# Reading a Nanobody Interface, One Design at a Time

The target is an ATP-binding protein from an unclassified *Synechococcus*; the sequence shown may be just one domain of it. The binder is a nanobody, a single antibody domain that reaches its target mainly through three loops, CDR1 to CDR3.

Target sequence: MRDSIGGKELGSIEAPASMDQWDHFIDFATEHIHRVIADESRAYKLKLAYEELISNIIRAANANKSVADKDAKLAVSLMLRNEDGEPWLVLRTSDTGIQFNPNFNQGPPFDTNQPVHERKIGGLGIFLIEQSVDKVSYDWINGNNVYELCMACNPEVVKQP

Starting binder sequence: DVQLVESGGGVVQPGGSLRLSCVASGYSISKLYMGWYRQAPGKEREKVAHILAYDFTSYADSAKGRFTISRDESKNTVYLQMNSLRPEDTAAYYCRAVRLRTNEAYWGQGTLVTVSS

Modelled complex:
Amino acid sequence: MRDSIGGKELGSIEAPASMDQWDHFIDFATEHIHRVIADESRAYKLKLAYEELISNIIRAANANKSVADKDAKLAVSLMLRNEDGEPWLVLRTSDTGIQFNPNFNQGPPFDTNQPVHERKIGGLGIFLIEQSVDKVSYDWINGNNVYELCMACNPEVVKQP
Amino acid sequence: DVQLVESGGGVVQPGGSLRLSCVASGYSISKLYMGWYRQAPGKEREKVAHILAYDFTSYADSAKGRFTISRDESKNTVYLQMNSLRPEDTAAYYCRAVRLRTNEAYWGQGTLVTVSS
Repeated sequence: MRDSIGGKELGSIEAPASMDQWDHFIDFATEHIHRVIADESRAYKLKLAYEELISNIIRAANANKSVADKDAKLAVSLMLRNEDGEPWLVLRTSDTGIQFNPNFNQGPPFDTNQPVHERKIGGLGIFLIEQSVDKVSYDWINGNNVYELCMACNPEVVKQP
Repeated sequence: DVQLVESGGGVVQPGGSLRLSCVASGYSISKLYMGWYRQAPGKEREKVAHILAYDFTSYADSAKGRFTISRDESKNTVYLQMNSLRPEDTAAYYCRAVRLRTNEAYWGQGTLVTVSS
């Protein structure tokens, strides 16, 4: 656990959780991902998962707002850390919105009789995130939702001469 | 094509030090995921150390605290400083590069390191 704190922060951004900040959140992550994830397909999958996560956080922050609730904040940081001698890129978000545990790693919704509306609101977006990255996690810390998306930097492909 | 040429191997006593160099040509090391691997006779090739963007490094457990990977972009060269060498470090040491975006891997010919009295 504490070795992830011993990792290297590549950058961070904090801004209101709103769609008018969309380009800032997306542009912040894009360059870093491409510099450390060697496989283009894997880099693209991480970007898609990140976009879906940011979109979900922003939508949740705006779902029941009065004008006075416009202050929800979203912080995003990217870090490199070592796990078992391999470098990993960790994308961490923290938001002050209403608590929402997506129950990562539970698999698809229970059965096909669930209303599509319920699955689409929580299930499809969450499932897409899980399928696109190597690891995901959620915690509720000090009144914030904290999500981590993790991707191993080094592909296992080796070509012999 | 990326070409990698290692140098700096040799024979050294236990507890000694060596510095390996890997000169890359055909591509900038700033756009490569670089590393060192080694292969002892009769064993599989194993990771020793990696260096990526932001000079972020990672090491196999057997190398931590004794080996340091570094790079010099102006010379397009990656180094492995090996200290406190042990007989079990005896191996051929290979430089490896992976091109970003394409995920293509390239290997050098290797440089031999022998640790013996």

Residues are numbered sequentially along each chain. The site on the target is mixed. Strand residues K8, L10, L80, R81, N82, E86 and P87 lie near helix residues H32, R35, V36 and E40, with loops around A38, G85 and C153 to P155. It therefore offers greasy patches, charges of both signs and exposed backbone.

In the starting binder, CDR2 supplies much of the contact, while Y33 in CDR1 and L100, R101 and N103 in CDR3 cover the flanks. Every structure and every outcome below is computed; nothing has been measured in the laboratory. Each design is compared with the parent, the running best at that point.

## 1. Y54K, S58G, N103D

Y54, in CDR2, packs against the target's L10, H32, R35 and V36 and hydrogen-bonds to H32. S58, also in CDR2, hydrogen-bonds to the backbone of G85, and N103 in CDR3 rests on D39 and P155. The three replacements together are predicted to be strongly destabilizing for binding, so the parent stays. The model settles on no reliable pose, so there are no new contacts to read. Charge is one likely cost: K54 would sit near the target's K8 and R35, and D103 near D39.

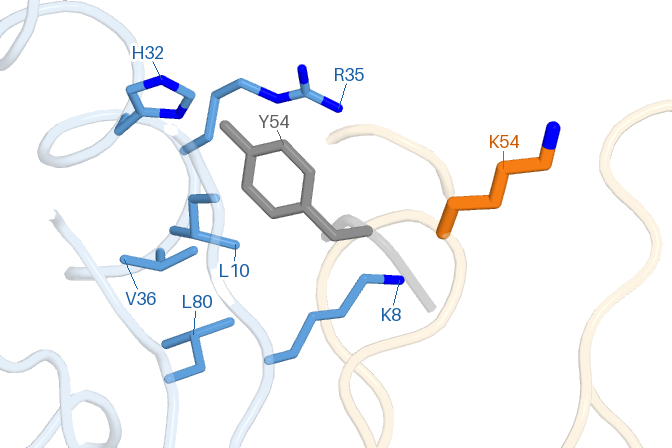
Y54K in orange over the old tyrosine in gray, laid onto the earlier pose, with target residues including K8, H32 and R35 in blue. The close-ups each come from a single predicted structure, whose polar contacts are dashed; the text goes by what most predictions agree on, which may be fewer bonds.

## 2. S58T, R101G, N103A

S58 and N103 have the roles just described. R101, in CDR3, forms a salt bridge with the target's E40 and a backbone-to-backbone hydrogen bond with A38. Modeling suggests that, upon these replacements, the binder gains affinity for the target, and all three carry forward. T58 keeps the hydrogen bond to G85 and now packs on N82, G85, E86 and P87, plausibly because threonine adds a methyl group to serine's hydroxyl. G101 gives up the salt bridge but pairs through its backbone with both A38 and E40. A103 still touches D39.

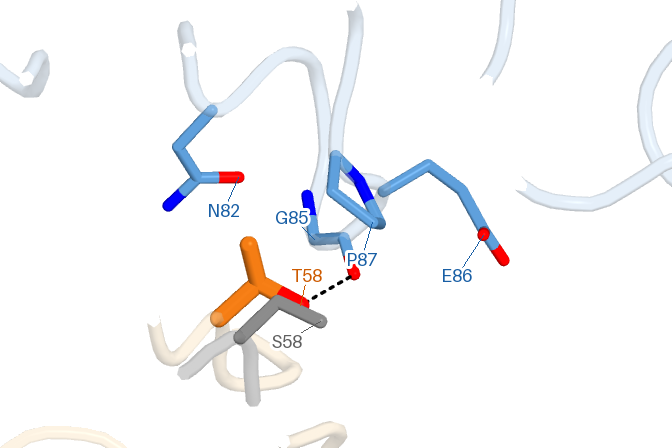
S58T beside the target's N82, G85, E86 and P87.

## 3. R99V, T102V

Both positions are in CDR3, and both side chains have only marginal contact with the target's A38. Per the model, the pair probably lowers affinity for the target, and the parent is unchanged. The valines are just as marginal at A38, so the contacts do not explain the result.

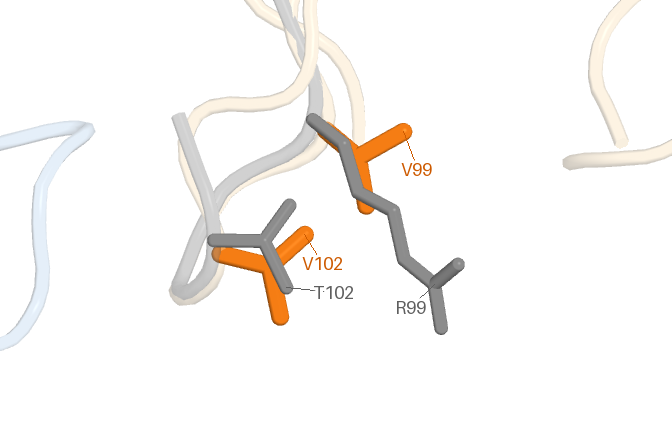
R99V and T102V, with no target residue close enough to be drawn.

## 4. L32F, Y33L, A105I

L32 in CDR1 and A105 in CDR3 have no steady contact with the target. Y33 packs on the target's P87, C153 and N154. In terms of binding the target, this trio presumably makes the binder superior to the parent, so F32, L33 and I105 are kept. L33 holds on to C153 and N154 but leaves P87, which H50 now covers. F32 still touches nothing steadily, while I105 packs on E156. The larger greasy side chain at 105 may help, though the three replacements cannot be separated.

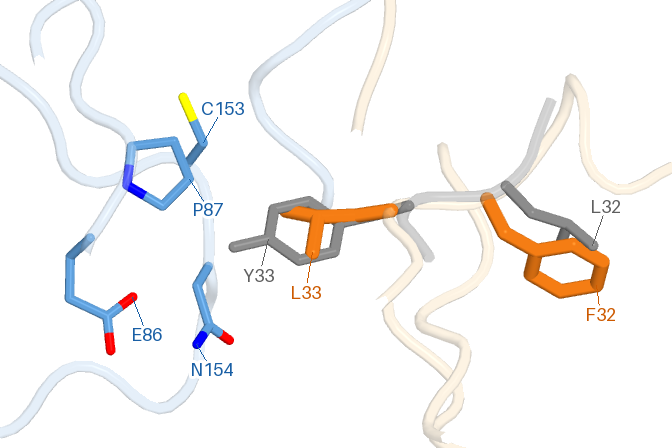
Y33L and L32F near the target's E86, P87, C153 and N154.

## 5. F56I, T58I, G101Y

F56, in CDR2, packs on the target's G7, K8, L80, R81, N82 and P87. T58 has the packing and hydrogen bond described above, and G101 pairs by backbone with A38 and E40. The predicted verdict for this trio is strongly destabilizing for binding, and the parent remains. No trustworthy pose emerges. Isoleucine has no polar group in its side chain, so I58 could not make threonine's hydrogen bond to G85, which may be part of the loss.

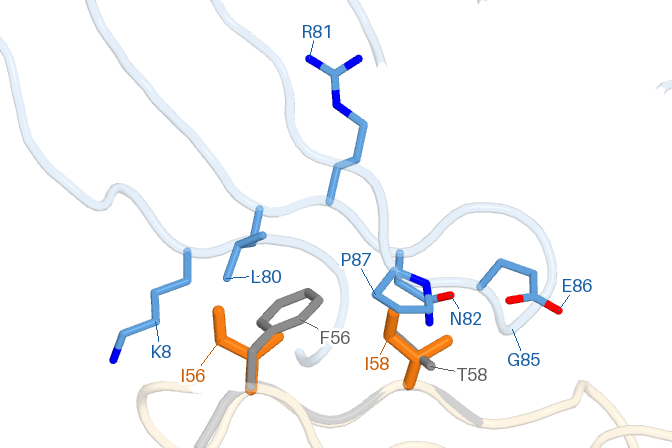
F56I and T58I laid onto the earlier pose, near target residues including K8, R81, G85 and P87.

## 6. T58S, L100E, A103Y

T58 is as before. L100, in CDR3, packs on the target's R35 and A38, and A103 packs on D39 and P155. Modeling suggests that, upon these replacements, the binder loses much of its affinity for the target; the parent stands. The predicted complex is too uncertain to give contacts. Tyrosine is far bulkier than alanine, so crowding at 103 is one possible reason.

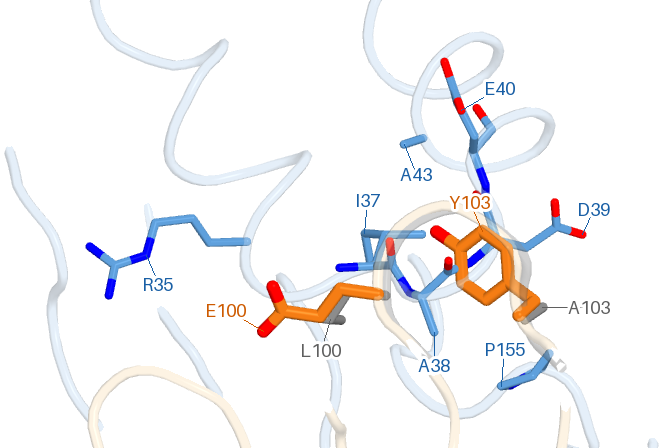
A103Y and L100E laid onto the earlier pose, near target residues including R35, A38, D39 and P155.

## 7. L100Q, A103N, I105N

These three CDR3 side chains pack on the target: L100 on R35 and A38, A103 on D39 and P155, I105 on E156. Per the model, the polar set probably lowers affinity for the target, and the parent is retained. This time the pose is readable. Q100 hydrogen-bonds to the backbone of H34, N103 keeps its old contacts, and N105 hydrogen-bonds to E156. Elsewhere, G101 loses its pairing with E40. The new polar contacts apparently do not repay the greasy packing given up.

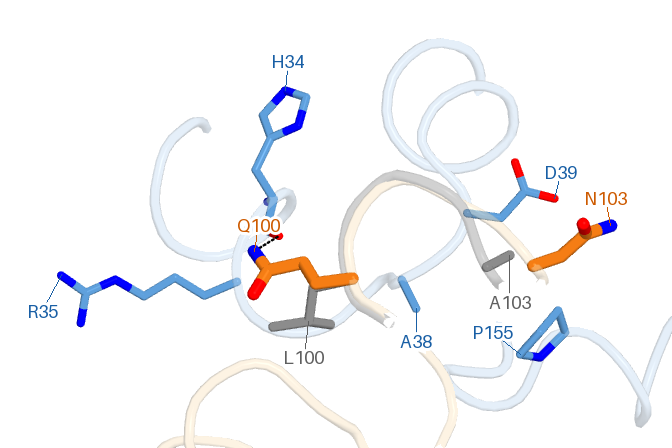
A103N and L100Q near the target's H34, R35, A38, D39 and P155.

## 8. Y54H, F56W, T58R

These are three neighbors in CDR2. Y54 packs on the target's K8, L10, H32, R35 and V36 and hydrogen-bonds to H32; F56 and T58 cover the strands from K8 to P87. In terms of binding the target, the triple replacement presumably makes the binder far inferior to the parent, which is kept. No dependable pose is found. Arginine is much larger than threonine, so a spot that threonine fills closely may not accommodate it.

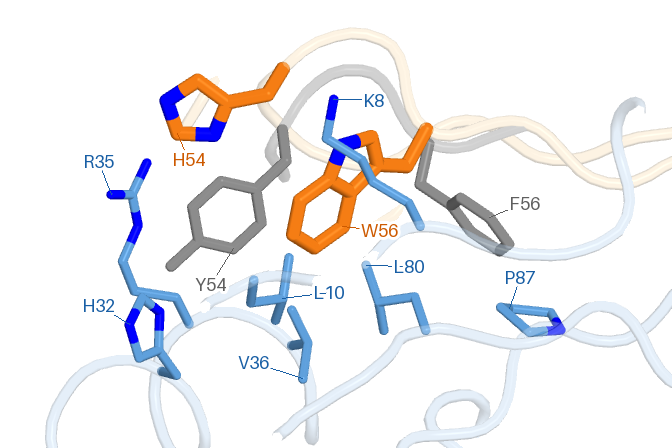
F56W and Y54H laid onto the earlier pose, near target residues including K8, H32, R35 and P87.

## 9. F56L, G101T

F56 lies across the target's K8, L80, R81 and P87, among others, and G101 pairs by backbone with A38 and E40. The change is predicted to be strongly destabilizing for binding, leaving the parent in place. The pose cannot be trusted. Leucine is greasy too but lacks phenylalanine's flat aromatic ring, which may matter here; G101T could equally be to blame.

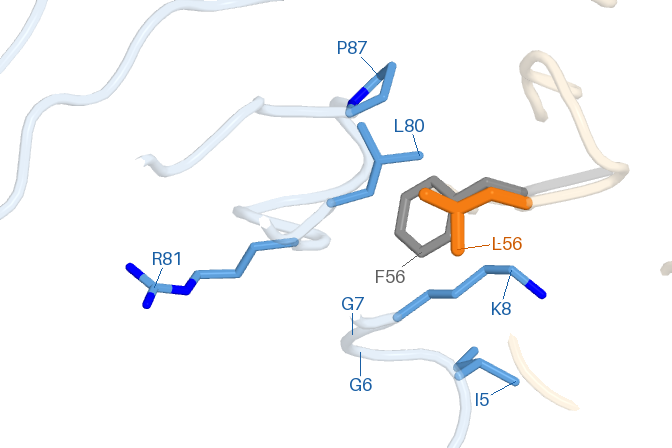
F56L laid onto the earlier pose, near target residues including G7, K8, L80 and P87.

## 10. T57W, G101F, I105H

T57, in CDR2, only grazes the target's I5. G101 has its two backbone pairings, and I105 packs on E156. Modeling suggests that, upon these replacements, the binder loses affinity for the target, and the parent continues. The whole pose shifts. W57 packs on R2, H105 loses steady contact, and F101 gains a broad set of neighbors, including V36, I37, L89 and C153, but gives up the pairings with A38 and E40. Adding contacts is evidently no guarantee of a better predicted binder.

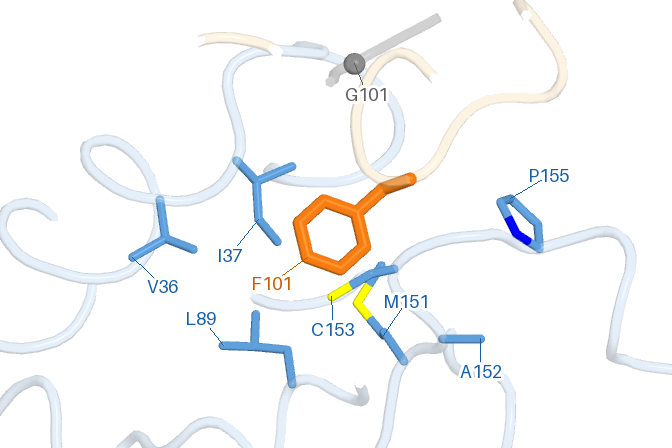
G101F in the new pose, with the old binder laid onto it, near target residues including V36, L89, M151 and C153.

## 11. Y54F, G101R

Y54 packs on the target's K8, L10, H32, R35 and V36 and hydrogen-bonds to H32, while G101 pairs with A38 and E40. Per the model, this pair probably lowers affinity for the target by a wide margin, so the parent is unchanged. F54 still packs on K8, L10 and R35 and gains a backbone hydrogen bond to K8, but its contacts with H32 are gone. R101 keeps both backbone pairings. Phenylalanine lacks tyrosine's hydroxyl, which fits the lost hydrogen bond, though the arginine may share the blame.

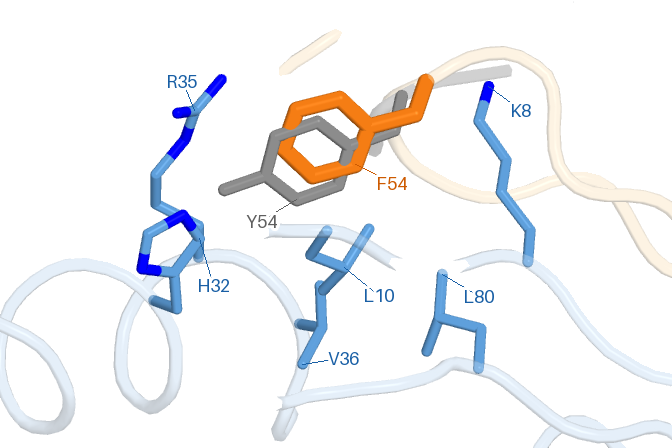
Y54F near target residues including K8, L10, H32 and R35.

## 12. Y59R, A103T

Y59, at the end of CDR2, has slight contact with the target's N82 and G85; A103 packs on D39 and P155. In terms of binding the target, the pair presumably makes the binder far inferior to the parent, which stays. The model offers no firm pose, and the old contacts give no clear reason for so large a drop.

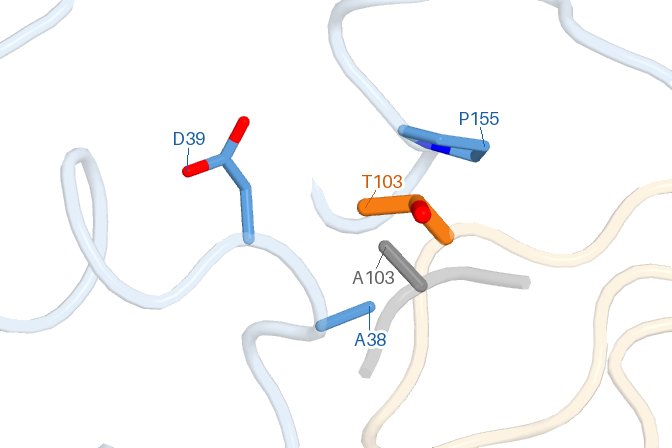
A103T near the target's A38, D39 and P155.

## 13. L52M, Y54H, R96L

L52, in CDR2, packs on the target's V36, P87 and C153, and Y54 is as before. R96, in CDR3, hydrogen-bonds to N154 and forms a salt bridge with E156. The combination is predicted to be strongly destabilizing for binding; the parent holds. The pose is unreliable. Leucine is uncharged and cannot replace arginine's salt bridge, a likely contributor among three.

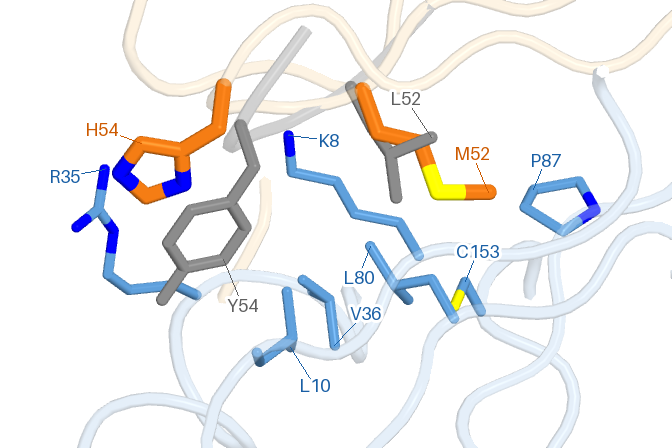
Y54H and L52M laid onto the earlier pose, near target residues including K8, R35, P87 and C153.

## 14. L33Y, T58S

L33 packs on the target's C153 and N154. T58 packs on N82, G85, E86 and P87 and hydrogen-bonds to the backbone of G85. Modeling suggests that, upon this pair of replacements, the binder loses much of its affinity for the target, and the parent remains. Y33 reaches P87 as well as C153 and N154. S58 keeps its hydrogen bond but loses its packing, as expected when threonine's methyl group is removed. H50 also loses its hydrogen bond to G85.

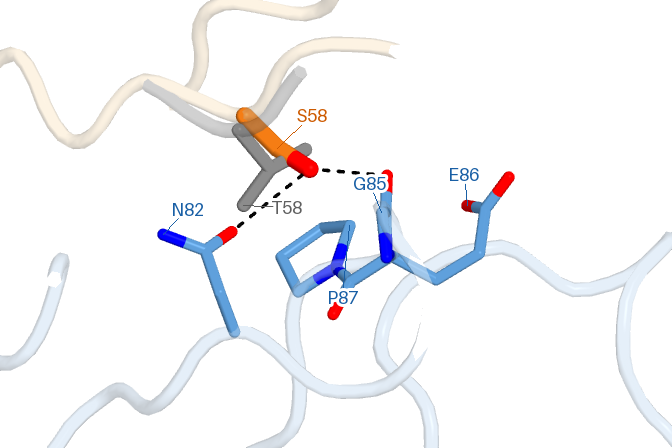
T58S beside the target's N82, G85, E86 and P87.

## 15. K31D, L33I

K31, in CDR1, has no steady contact with the target, and L33 packs on C153 and N154. Per the model, the pair probably boosts affinity for the target, so D31 and I33 join the parent. D31 still makes no steady contact, and I33 packs on C153 alone. Around them, H50 gains a hydrogen bond to N154 and Y59 gains backbone hydrogen bonds to N82 and G85, while K47 loses its salt bridge with E86. With gains and losses mixed, the contacts do not single out a cause.

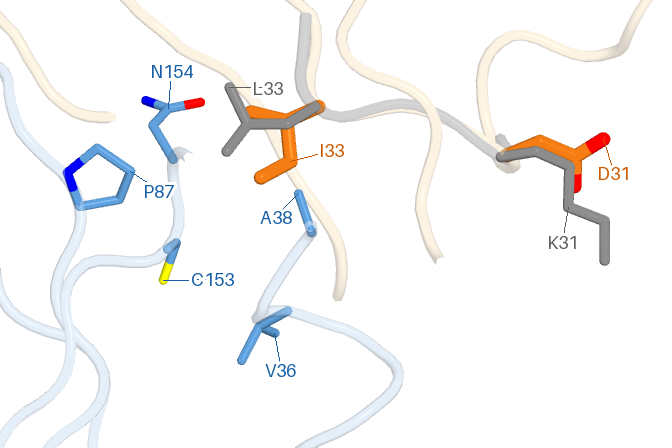
L33I and K31D near target residues including V36, P87, C153 and N154.

## 16. I33V, Y54R

I33 packs on the target's C153, and Y54 holds its place among K8, L10, H32, R35 and V36. In terms of binding the target, this pair presumably makes the binder far inferior to the parent, which is retained. No pose can be relied on. R54 would bring positive charge close to K8 and R35, a probable penalty.

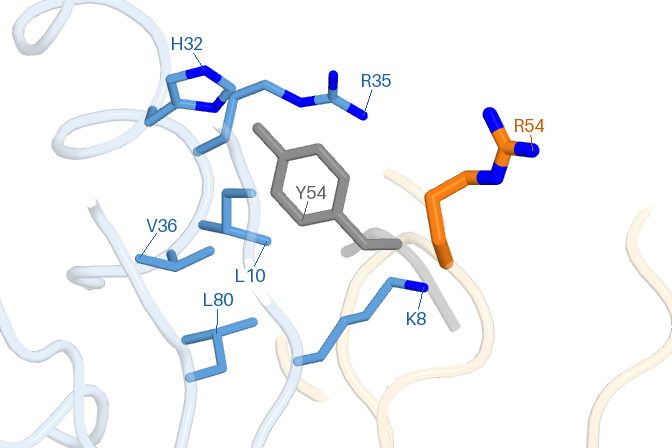
Y54R laid onto the earlier pose, near target residues including K8, H32, R35 and V36.

## 17. L52W, F56E, Y59M

L52 packs on the target's V36, P87 and C153, F56 on K8, L80 and R81, and Y59 makes backbone hydrogen bonds to N82 and G85. The trio is predicted to be strongly destabilizing for binding, and the parent is kept. The modelled pose is too doubtful to interpret. Glutamate could attract K8 and R81, but it lacks the greasy aromatic surface of phenylalanine.

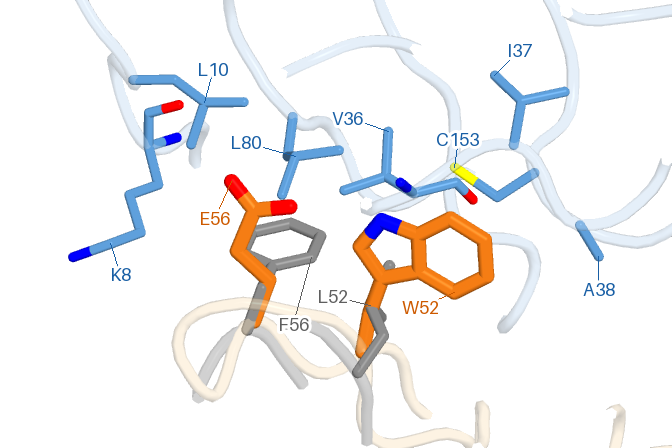
L52W and F56E laid onto the earlier pose, near target residues including K8, V36, L80 and C153.

## 18. T58R, G101N, I105L

T58 packs and hydrogen-bonds around the target's G85, G101 pairs with A38 and E40, and I105 now packs on P155. Modeling suggests that, upon these replacements, the binder loses much of its affinity for the target, so the parent stands. Its pose is again unresolved. R58 could be drawn to E86, but its bulk may cost more than that attraction returns.

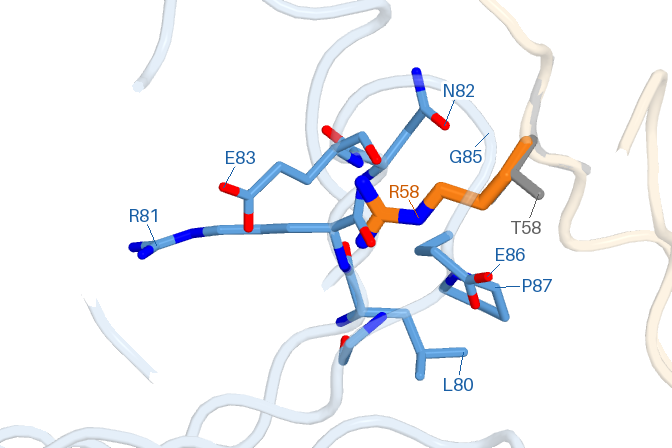
T58R laid onto the earlier pose, near target residues including N82, G85, E86 and P87.

## The overall best

The best design is the parent that emerged from design 15. It differs from the start by K31D, L32F, Y33I, S58T, R101G, N103A and A105I, and is predicted to bind far better than the start.

Final binder sequence: DVQLVESGGGVVQPGGSLRLSCVASGYSISDFIMGWYRQAPGKEREKVAHILAYDFTTYADSAKGRFTISRDESKNTVYLQMNSLRPEDTAAYYCRAVRLGTAEIYWGQGTLVTVSS

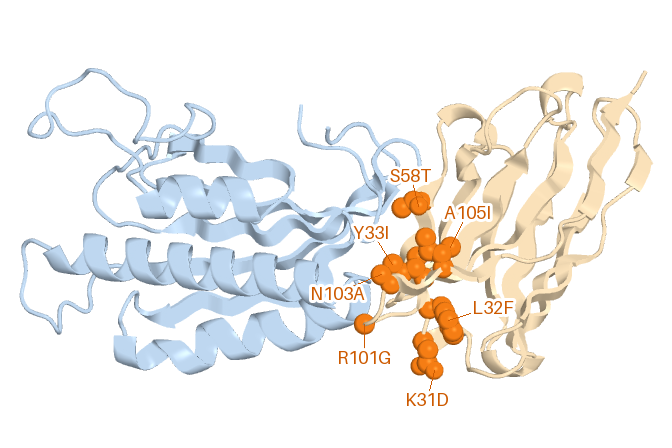
The whole final complex, target in pale blue and binder in pale orange, with side chains changed from the start as orange spheres.

## What this target wants from a binder

Every design combines at least two replacements, so these lessons are what the predictions favor, not proof about single residues.

CDR2 carries the center. Position 54 favors tyrosine, which is aromatic and also hydrogen-bonds to the target's H32; lysine, arginine, histidine and phenylalanine all appear only in designs predicted to be far worse. Position 56 favors phenylalanine against K8, L80 and R81, with isoleucine, leucine, tryptophan and glutamate all in losing company. Position 58 favors threonine, small enough to fit and able both to pack and to hydrogen-bond to G85. Leucine at 52 is best left alone.

In CDR3, glycine at 101 keeps the backbone pairing with A38 and E40, and no larger side chain tried there does better. Leucine at 100, alanine at 103 and isoleucine at 105 suit a greasy, compact edge; polar or bulky replacements there accompany losses. R96 is worth keeping for N154. In CDR1, isoleucine at 33 is favored against C153, though its margin over leucine cannot be separated from K31D.

The main things to avoid are positive charge at 54, bulk at 58, and trading greasy packing for polar groups along CDR3. Nor should new contacts be counted as gains by themselves: several losing designs make them too.